User: Which surface does this nanobody cover on its target, the phosphocarrier protein HPr from a Planctomycetota bacterium?

Target: MELRRTVHVVNEQGLHARPCHAVVAMALEYLAELSVCHGEYQVNGKSILSLMTLNAPQGTELLLVASGADAAQLLDVLEDLFRAGFAIGES

Starting nanobody: EVQLQASGGGFVQPGGSLRLSCAASGSTDIRSVVGWFRQAPGKEREFVSAIISGTKIKSYYADSVKGRFTISRDNSKNTVYLQMNSLRAEDTATYYCAPAYLYGGSWYAIYWGQGTQVTVSS

Predicted starting complex, target first:
């Protein structure tokens, strides 16, 4: 069953290397497949290089598409990451 | 944003046990990824334990607590627990729970809530 979740890029520098690394690190902990879509452009959400090709600036709306037994849980954690703007620095 | 509250801290003797609780406030669901972190006076915050609740539950522990601490989740109570056994003086710290994520092999909290004090002293 395929699940979908809309997210927004809220951090000022957009979906650059560090956010892409965070997305992949978390996605690899789940069995679900993940795709990230910007309009008709779709990339593998478990590939840092693929995610970087989105080059999504602040304000971009992206669609997360996941399928697999833990797809809902994966989408929840990614939604939290996007909503927080990938705040990295304070552990 | 999700607000998680740590509770259950207290005073305990070395070798003792304590169980901390992490619950989401209000009607908010606790997240599938929850981490425990701690900060001793004058030290940096450090990772303690994390739980990922996907198809299978995965638990992660800092080397300093492996074999002594157990993280668990009770979905019926919307709560994550940290069972701390064989406590030592160096475990004295304020303990925080938070939604967490993994980056570069390290665990990070998305935000910090109010912590609970654990004091281990003879």

Model: It lies across two helices, one carrying H21, M26 and E29, the other Q73, V77, D80 and L81, and reaches the loops around Y30, D70 and A87. Numbering is sequential along each chain, with no antibody scheme. All structures here are predictions, and each outcome comes from comparing computed interfaces, not from measurement. Every step is judged against the reference, the best design so far.

User: The first step is G54->Y with T55->H, in the binder's CDR2. What happens?

Model: G54 grazes the target's Y30, D70 and Q73, while T55 rests against L31, A69 and D70 and hydrogen-bonds to D70. The modelled interface deteriorates, and the variant cannot be placed reliably. Two rings may crowd this turn.

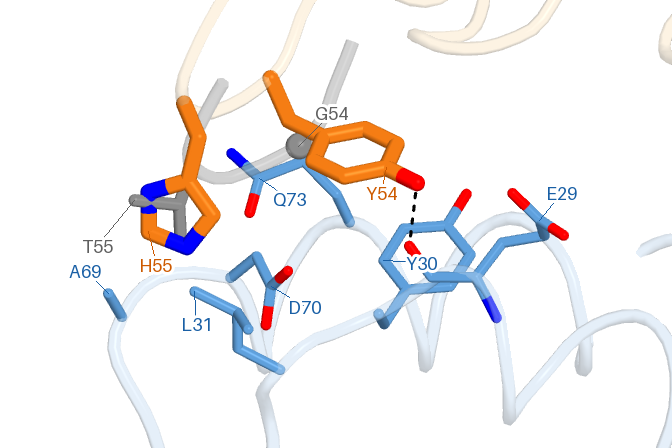
G54->Y and T55->H near the target's Y30, L31 and D70, with old side chains gray, new ones orange and target residues blue. Here and below, any dashes link polar atoms that lie close in one sampled model; the text counts only contacts that most of the models share.

User: What about Y103->N in CDR3?

Model: The binder's Y103 lies against the target's H21, A22 and I88. Predicted binding is reduced, with no dependable pose. Small, polar asparagine probably cannot cover the same surface.

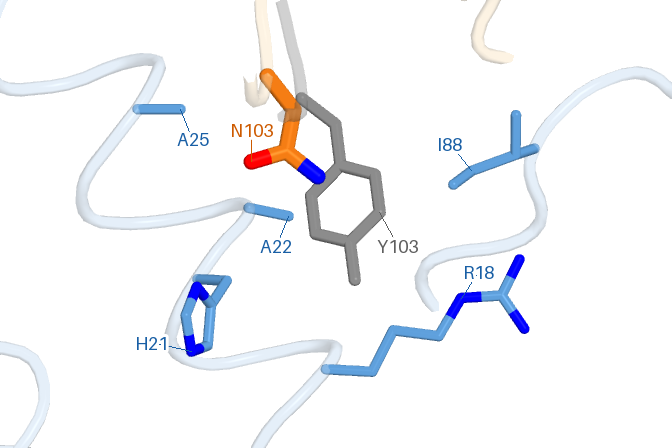
Y103->N beside the target's H21, A22 and I88.

User: And Y101->F with Y108->L?

Model: Y101 contacts the target's M26, L81 and I88 and hydrogen-bonds to the A87 backbone; Y108 has no consistent partner. Predicted binding is essentially unchanged, though the pose is uncertain. The Y101 hydroxyl may be dispensable, but the starting design remains the reference.

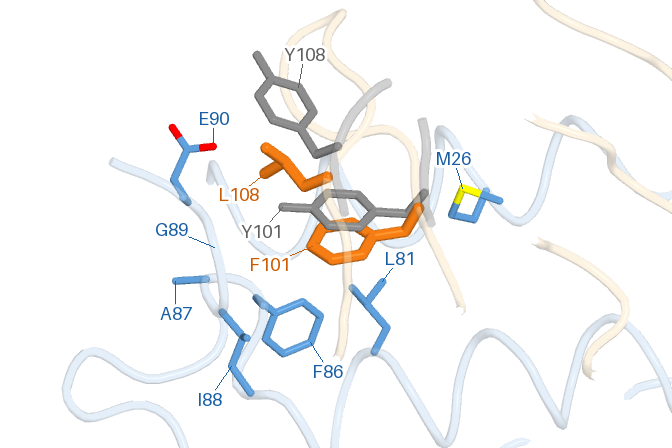
Y101->F and Y108->L near the target's M26, L81 and A87.

User: How does L102->F with Y103->F fare?

Model: L102 leans on the target's E29, and Y103 on H21, A22 and I88. The pair is computed to be unfavorable and leaves the placement unresolved. Either a ring beside acidic E29 or the missing hydroxyl at 103 could be responsible.

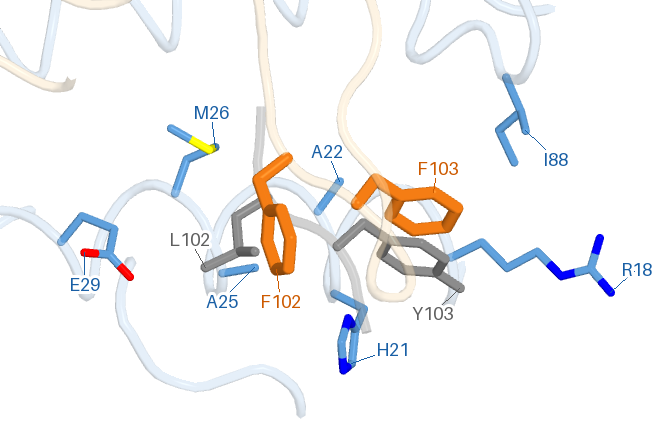
L102->F and Y103->F near the target's H21, A22 and E29.

User: Back in CDR2, what do G54->N and T55->K do?

Model: They replace the glycine skimming the target's Y30 and the threonine bonded to D70. This is predicted to impair binding. Lysine might seem a match for D70, but no trustworthy pose supports that pairing, and both side chains add bulk.

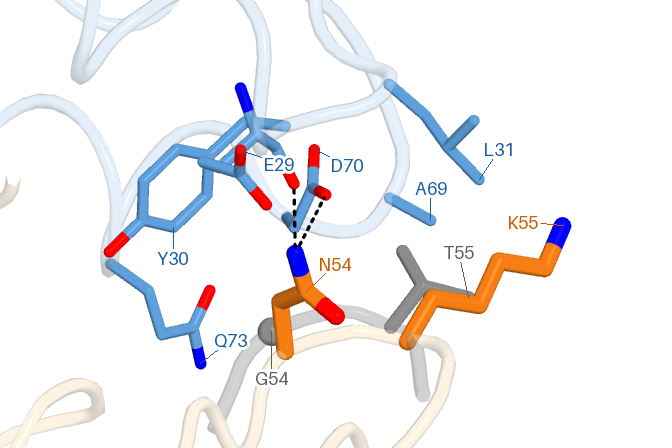
G54->N and T55->K near the target's Y30, L31 and D70.

User: What if V33->N in CDR1 accompanies Y103->D?

Model: V33 sits against the target's M26 and V77, and Y103 covers H21, A22 and I88. The modelled interface deteriorates, with no clear binding geometry. Both edits put polar groups against largely nonpolar surface, where shedding water would probably be costly.

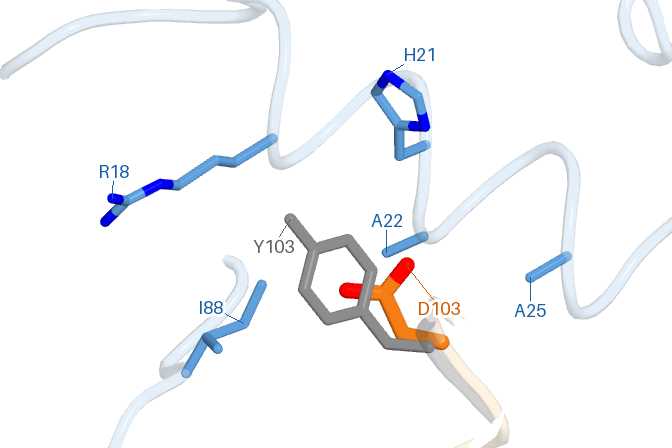
Y103->D, laid onto the earlier design's pose, beside the target's H21, A22 and I88.

User: What does G54->Y do alone?

Model: The glycine has only glancing contact with the target's Y30, D70 and Q73. Predicted binding is reduced, and the pose is unreliable. Tyrosine at 54 is therefore enough to hurt, plausibly because the ring lacks room.

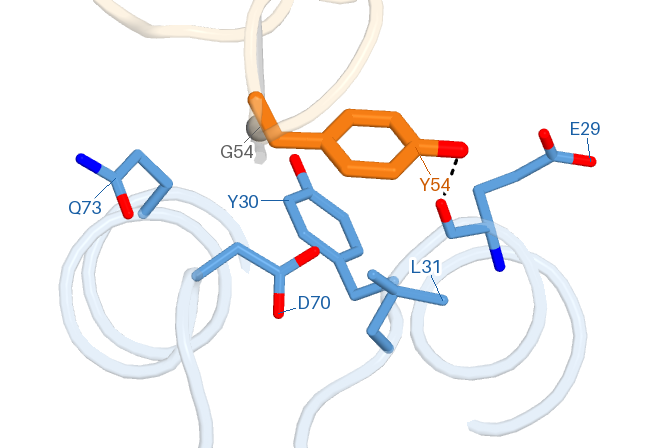
G54->Y near the target's Y30, D70 and Q73.

User: And A100->P with Y101->K in CDR3?

Model: A100 brushes the target's V77; Y101 lies on M26, L81 and I88 and bonds to A87. These edits are computed to be unfavorable, with no settled pose. Proline may distort the loop, or lysine may bring charge into a hydrophobic patch.

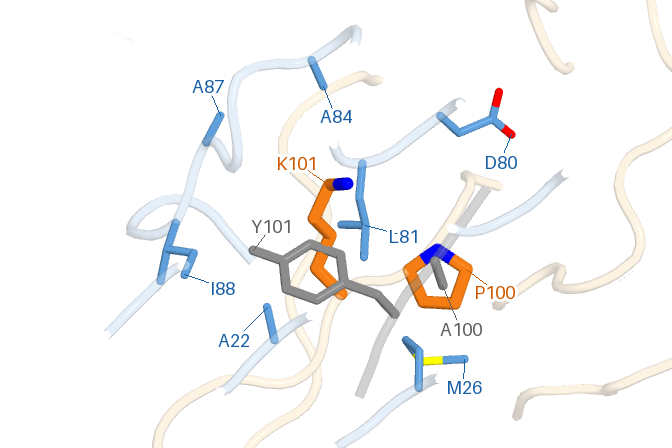
A100->P and Y101->K, laid onto the earlier design's pose, near the target's M26, L81 and I88.

User: What comes of G54->A with L102->R?

Model: G54 skims the target's Y30, D70 and Q73, and L102 touches E29. The modelled interface improves, making this the reference. A54 now rests on Y30, while R102 lightly touches A25 and M26. Elsewhere, the binder's R31 is no longer close to the like-charged R83, though Y60 loses its hydrogen bond to E29 and T55 its close packing with D70. A methyl may suit the space at 54, and arginine the acidic neighborhood of E29, but their contributions cannot be separated.

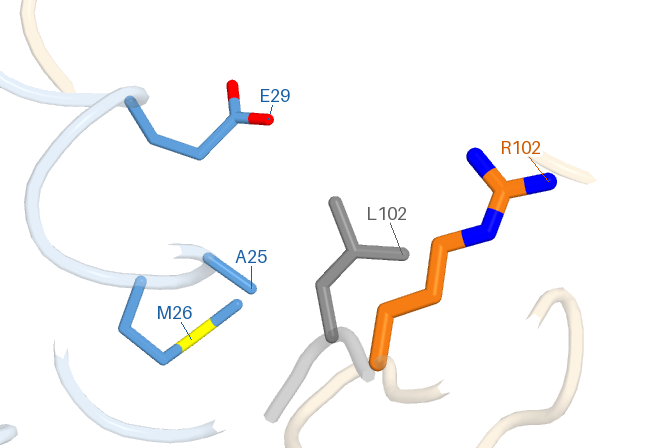
L102->R near the target's A25, M26 and E29.

User: From there, what about A54->G with R102->P?

Model: A54 contacts the target's Y30, and R102 grazes A25 and M26. Predicted binding is reduced, and the placement becomes doubtful. Losing the methyl, losing the charge or constraining CDR3 with proline could each explain it.

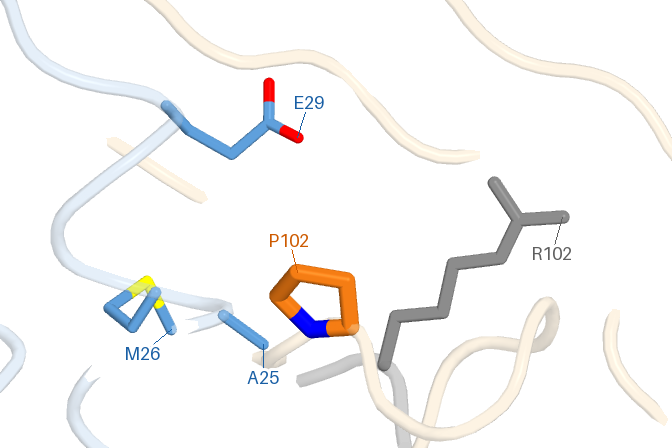
R102->P near the target's A25, M26 and E29.

User: How about I52->V with Y111->F?

Model: I52 in CDR2 presses on the target's E29, while Y111 in CDR3 just reaches D80, R83 and A84. The pair is predicted to impair binding and gives no credible pose. Valine may fall short of E29, or the hydroxyl may matter among those charged residues.

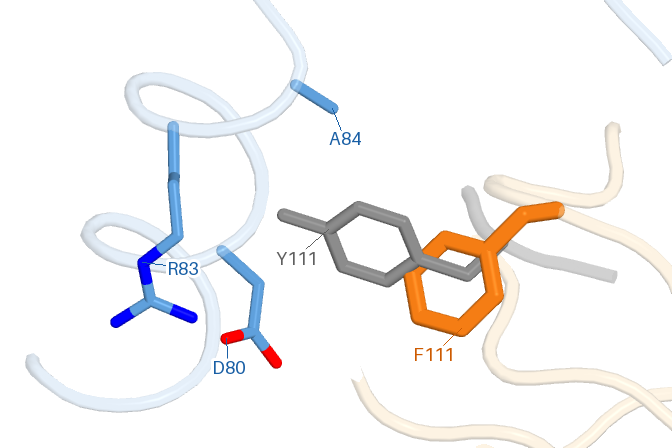
Y111->F near the target's D80, R83 and A84.

User: What does V33->A do by itself?

Model: In the reference, V33 sits against the target's M26. Predicted binding is improved, and the edit is kept. A33 only brushes M26, Y30 and V77, but the binder's I52 gains contact with Y30 and T55 regains it with D70, although R31 again approaches R83. The smaller side chain probably lets neighboring CDR2 settle closer.

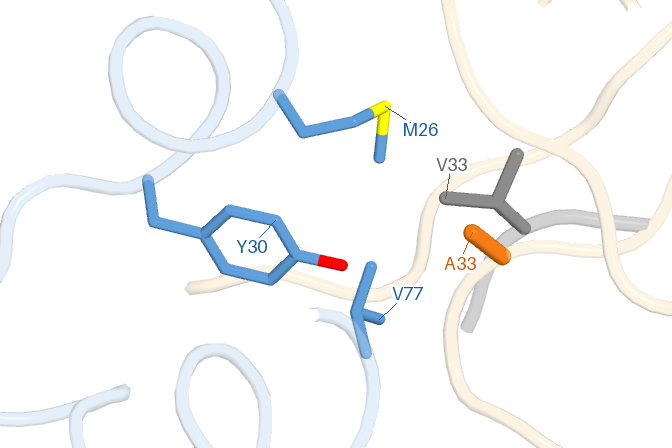
V33->A among the target's M26, Y30 and V77.

User: And Y101->G with Y108->F?

Model: Y101 now covers the target's A22, M26 and L81, and Y108 touches I88. The combination is computed to be favorable and becomes the reference. G101 has little contact with M26 and L81, but F108 lies on L81 and A87. The binder's I110 also reaches L81, R102 settles on A25, and R31 is clear of R83 again. Removing the ring at 101 may let other hydrophobic side chains take over this patch, though neither edit is tested alone.

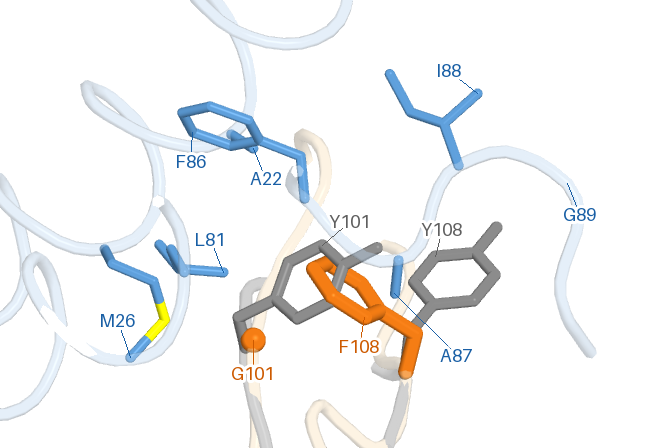
Y101->G and Y108->F near the target's M26, L81 and A87.

User: In CDR1, what about D29->F with R31->Y?

Model: The binder's D29 has no regular partner, while R31 forms a salt bridge with the target's D80. The modelled interface deteriorates sharply, and no pose is convincing. Losing that charge pair is the likeliest cause, although the new ring at 29 may contribute.

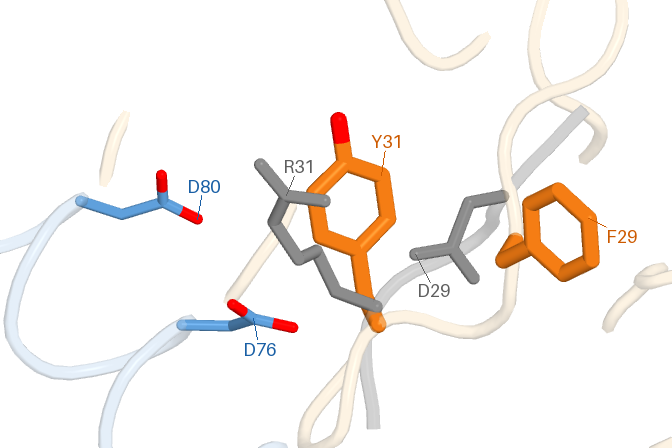
D29->F and R31->Y, laid onto the earlier design's pose, near the target's D76 and D80.

User: What happens with T55->H and F108->Y?

Model: T55 touches the target's L31 and hydrogen-bonds to D70 through both side chain and backbone; F108 rests on L81 and A87. Predicted binding stays about the same, so the reference stands. H55 contacts L31 and D70 and keeps the backbone bond, while Y108 shifts to I88. Both positions seem to tolerate these swaps, unless their effects cancel.

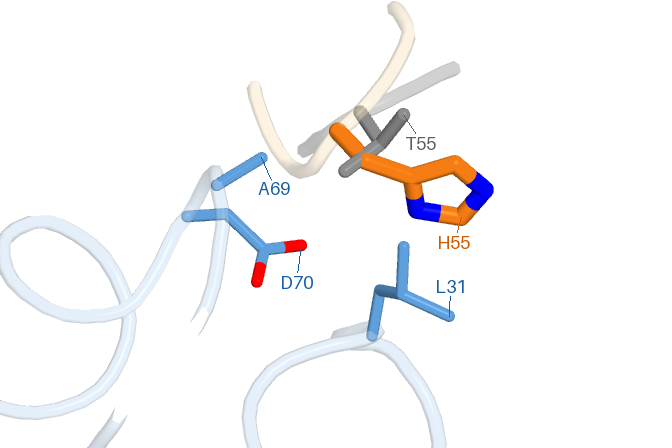
T55->H beside the target's L31, A69 and D70.

User: And S53->L with T55->V?

Model: S53 has no lasting contact, while T55 touches the target's L31 and bonds to D70. This pair is predicted to improve binding and is carried forward. L53 grazes Y30 and Q73; V55 fits against L31 and D70 and retains the backbone hydrogen bond. Added nonpolar contact may outweigh the lost threonine hydroxyl, but neither edit earns the credit alone.

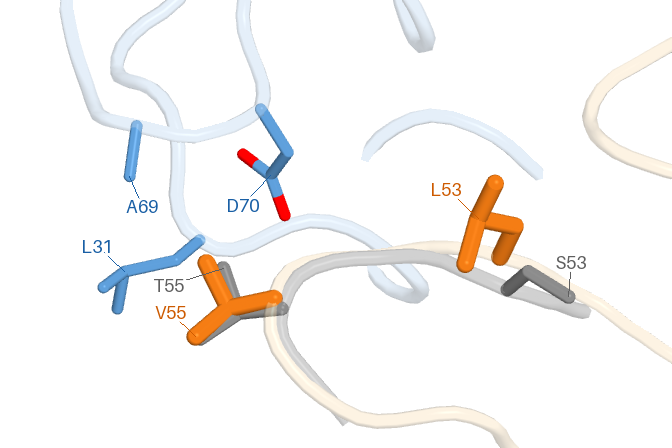
S53->L and T55->V near the target's L31, A69 and D70.

User: What do G104->R and F108->L do in CDR3?

Model: G104 skims the target's A25, and F108 covers L81 and A87. Predicted binding is greatly reduced. R104 only brushes H21, L108 moves to I88 and G89, and the binder's I110 also picks up I88. The contacts do not fully explain so large a drop; the loop may need glycine's flexibility at 104 or a ring at 108.

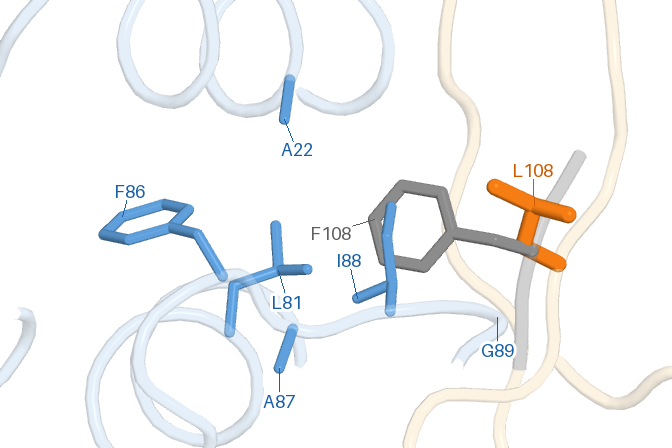
F108->L near the target's L81, A87 and I88.

User: Which design comes out best overall?

Model: The one carrying V33->A, S53->L, G54->A, T55->V, Y101->G, L102->R and Y108->F. Its predicted binding is far better than the starting design's, and its interface is modelled with confidence.

Final nanobody: EVQLQASGGGFVQPGGSLRLSCAASGSTDIRSAVGWFRQAPGKEREFVSAIILAVKIKSYYADSVKGRFTISRDNSKNTVYLQMNSLRAEDTATYYCAPAGRYGGSWFAIYWGQGTQVTVSS

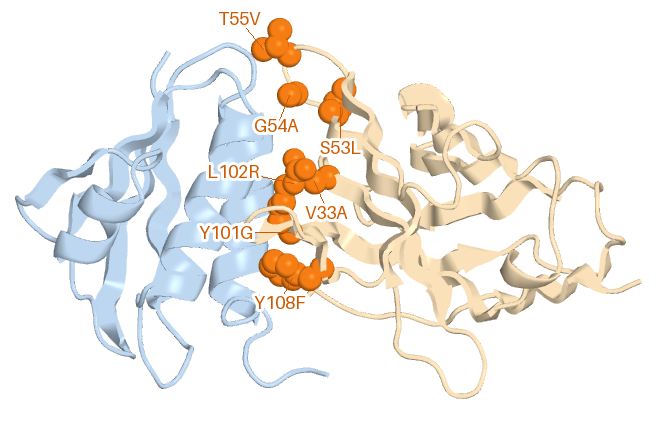
The final complex, with the target pale blue, the binder pale orange and side chains that differ from the start as orange spheres.

User: So what does this target want from a binder?

Model: The predictions favor positive charges facing the target's acidic residues. The binder's R31 pairs with D80, and K58 and R102 pair with E29, which also takes a hydrogen bond from Y60. The binder's S32 adds hydrogen bonds to Y30 and the Q73 backbone.

Around the target's Y30, L31 and D70, they favor aliphatic side chains: I52, L53, a small A54, and V55 with its backbone bond to D70. In CDR3, they favor tyrosine at 103 against the target's R18 and H21, Y111 against A84, and hydrophobic F108 and I110 over L81. Small residues at 33 and 101 appear to make room for these neighboring contacts.

The predictions argue against tyrosine at 54 and asparagine at 103, each unfavorable alone. On the weaker evidence of paired edits, they also discourage giving up R31, shortening I52, putting proline at 100 or 102, and combining arginine at 104 with leucine at 108.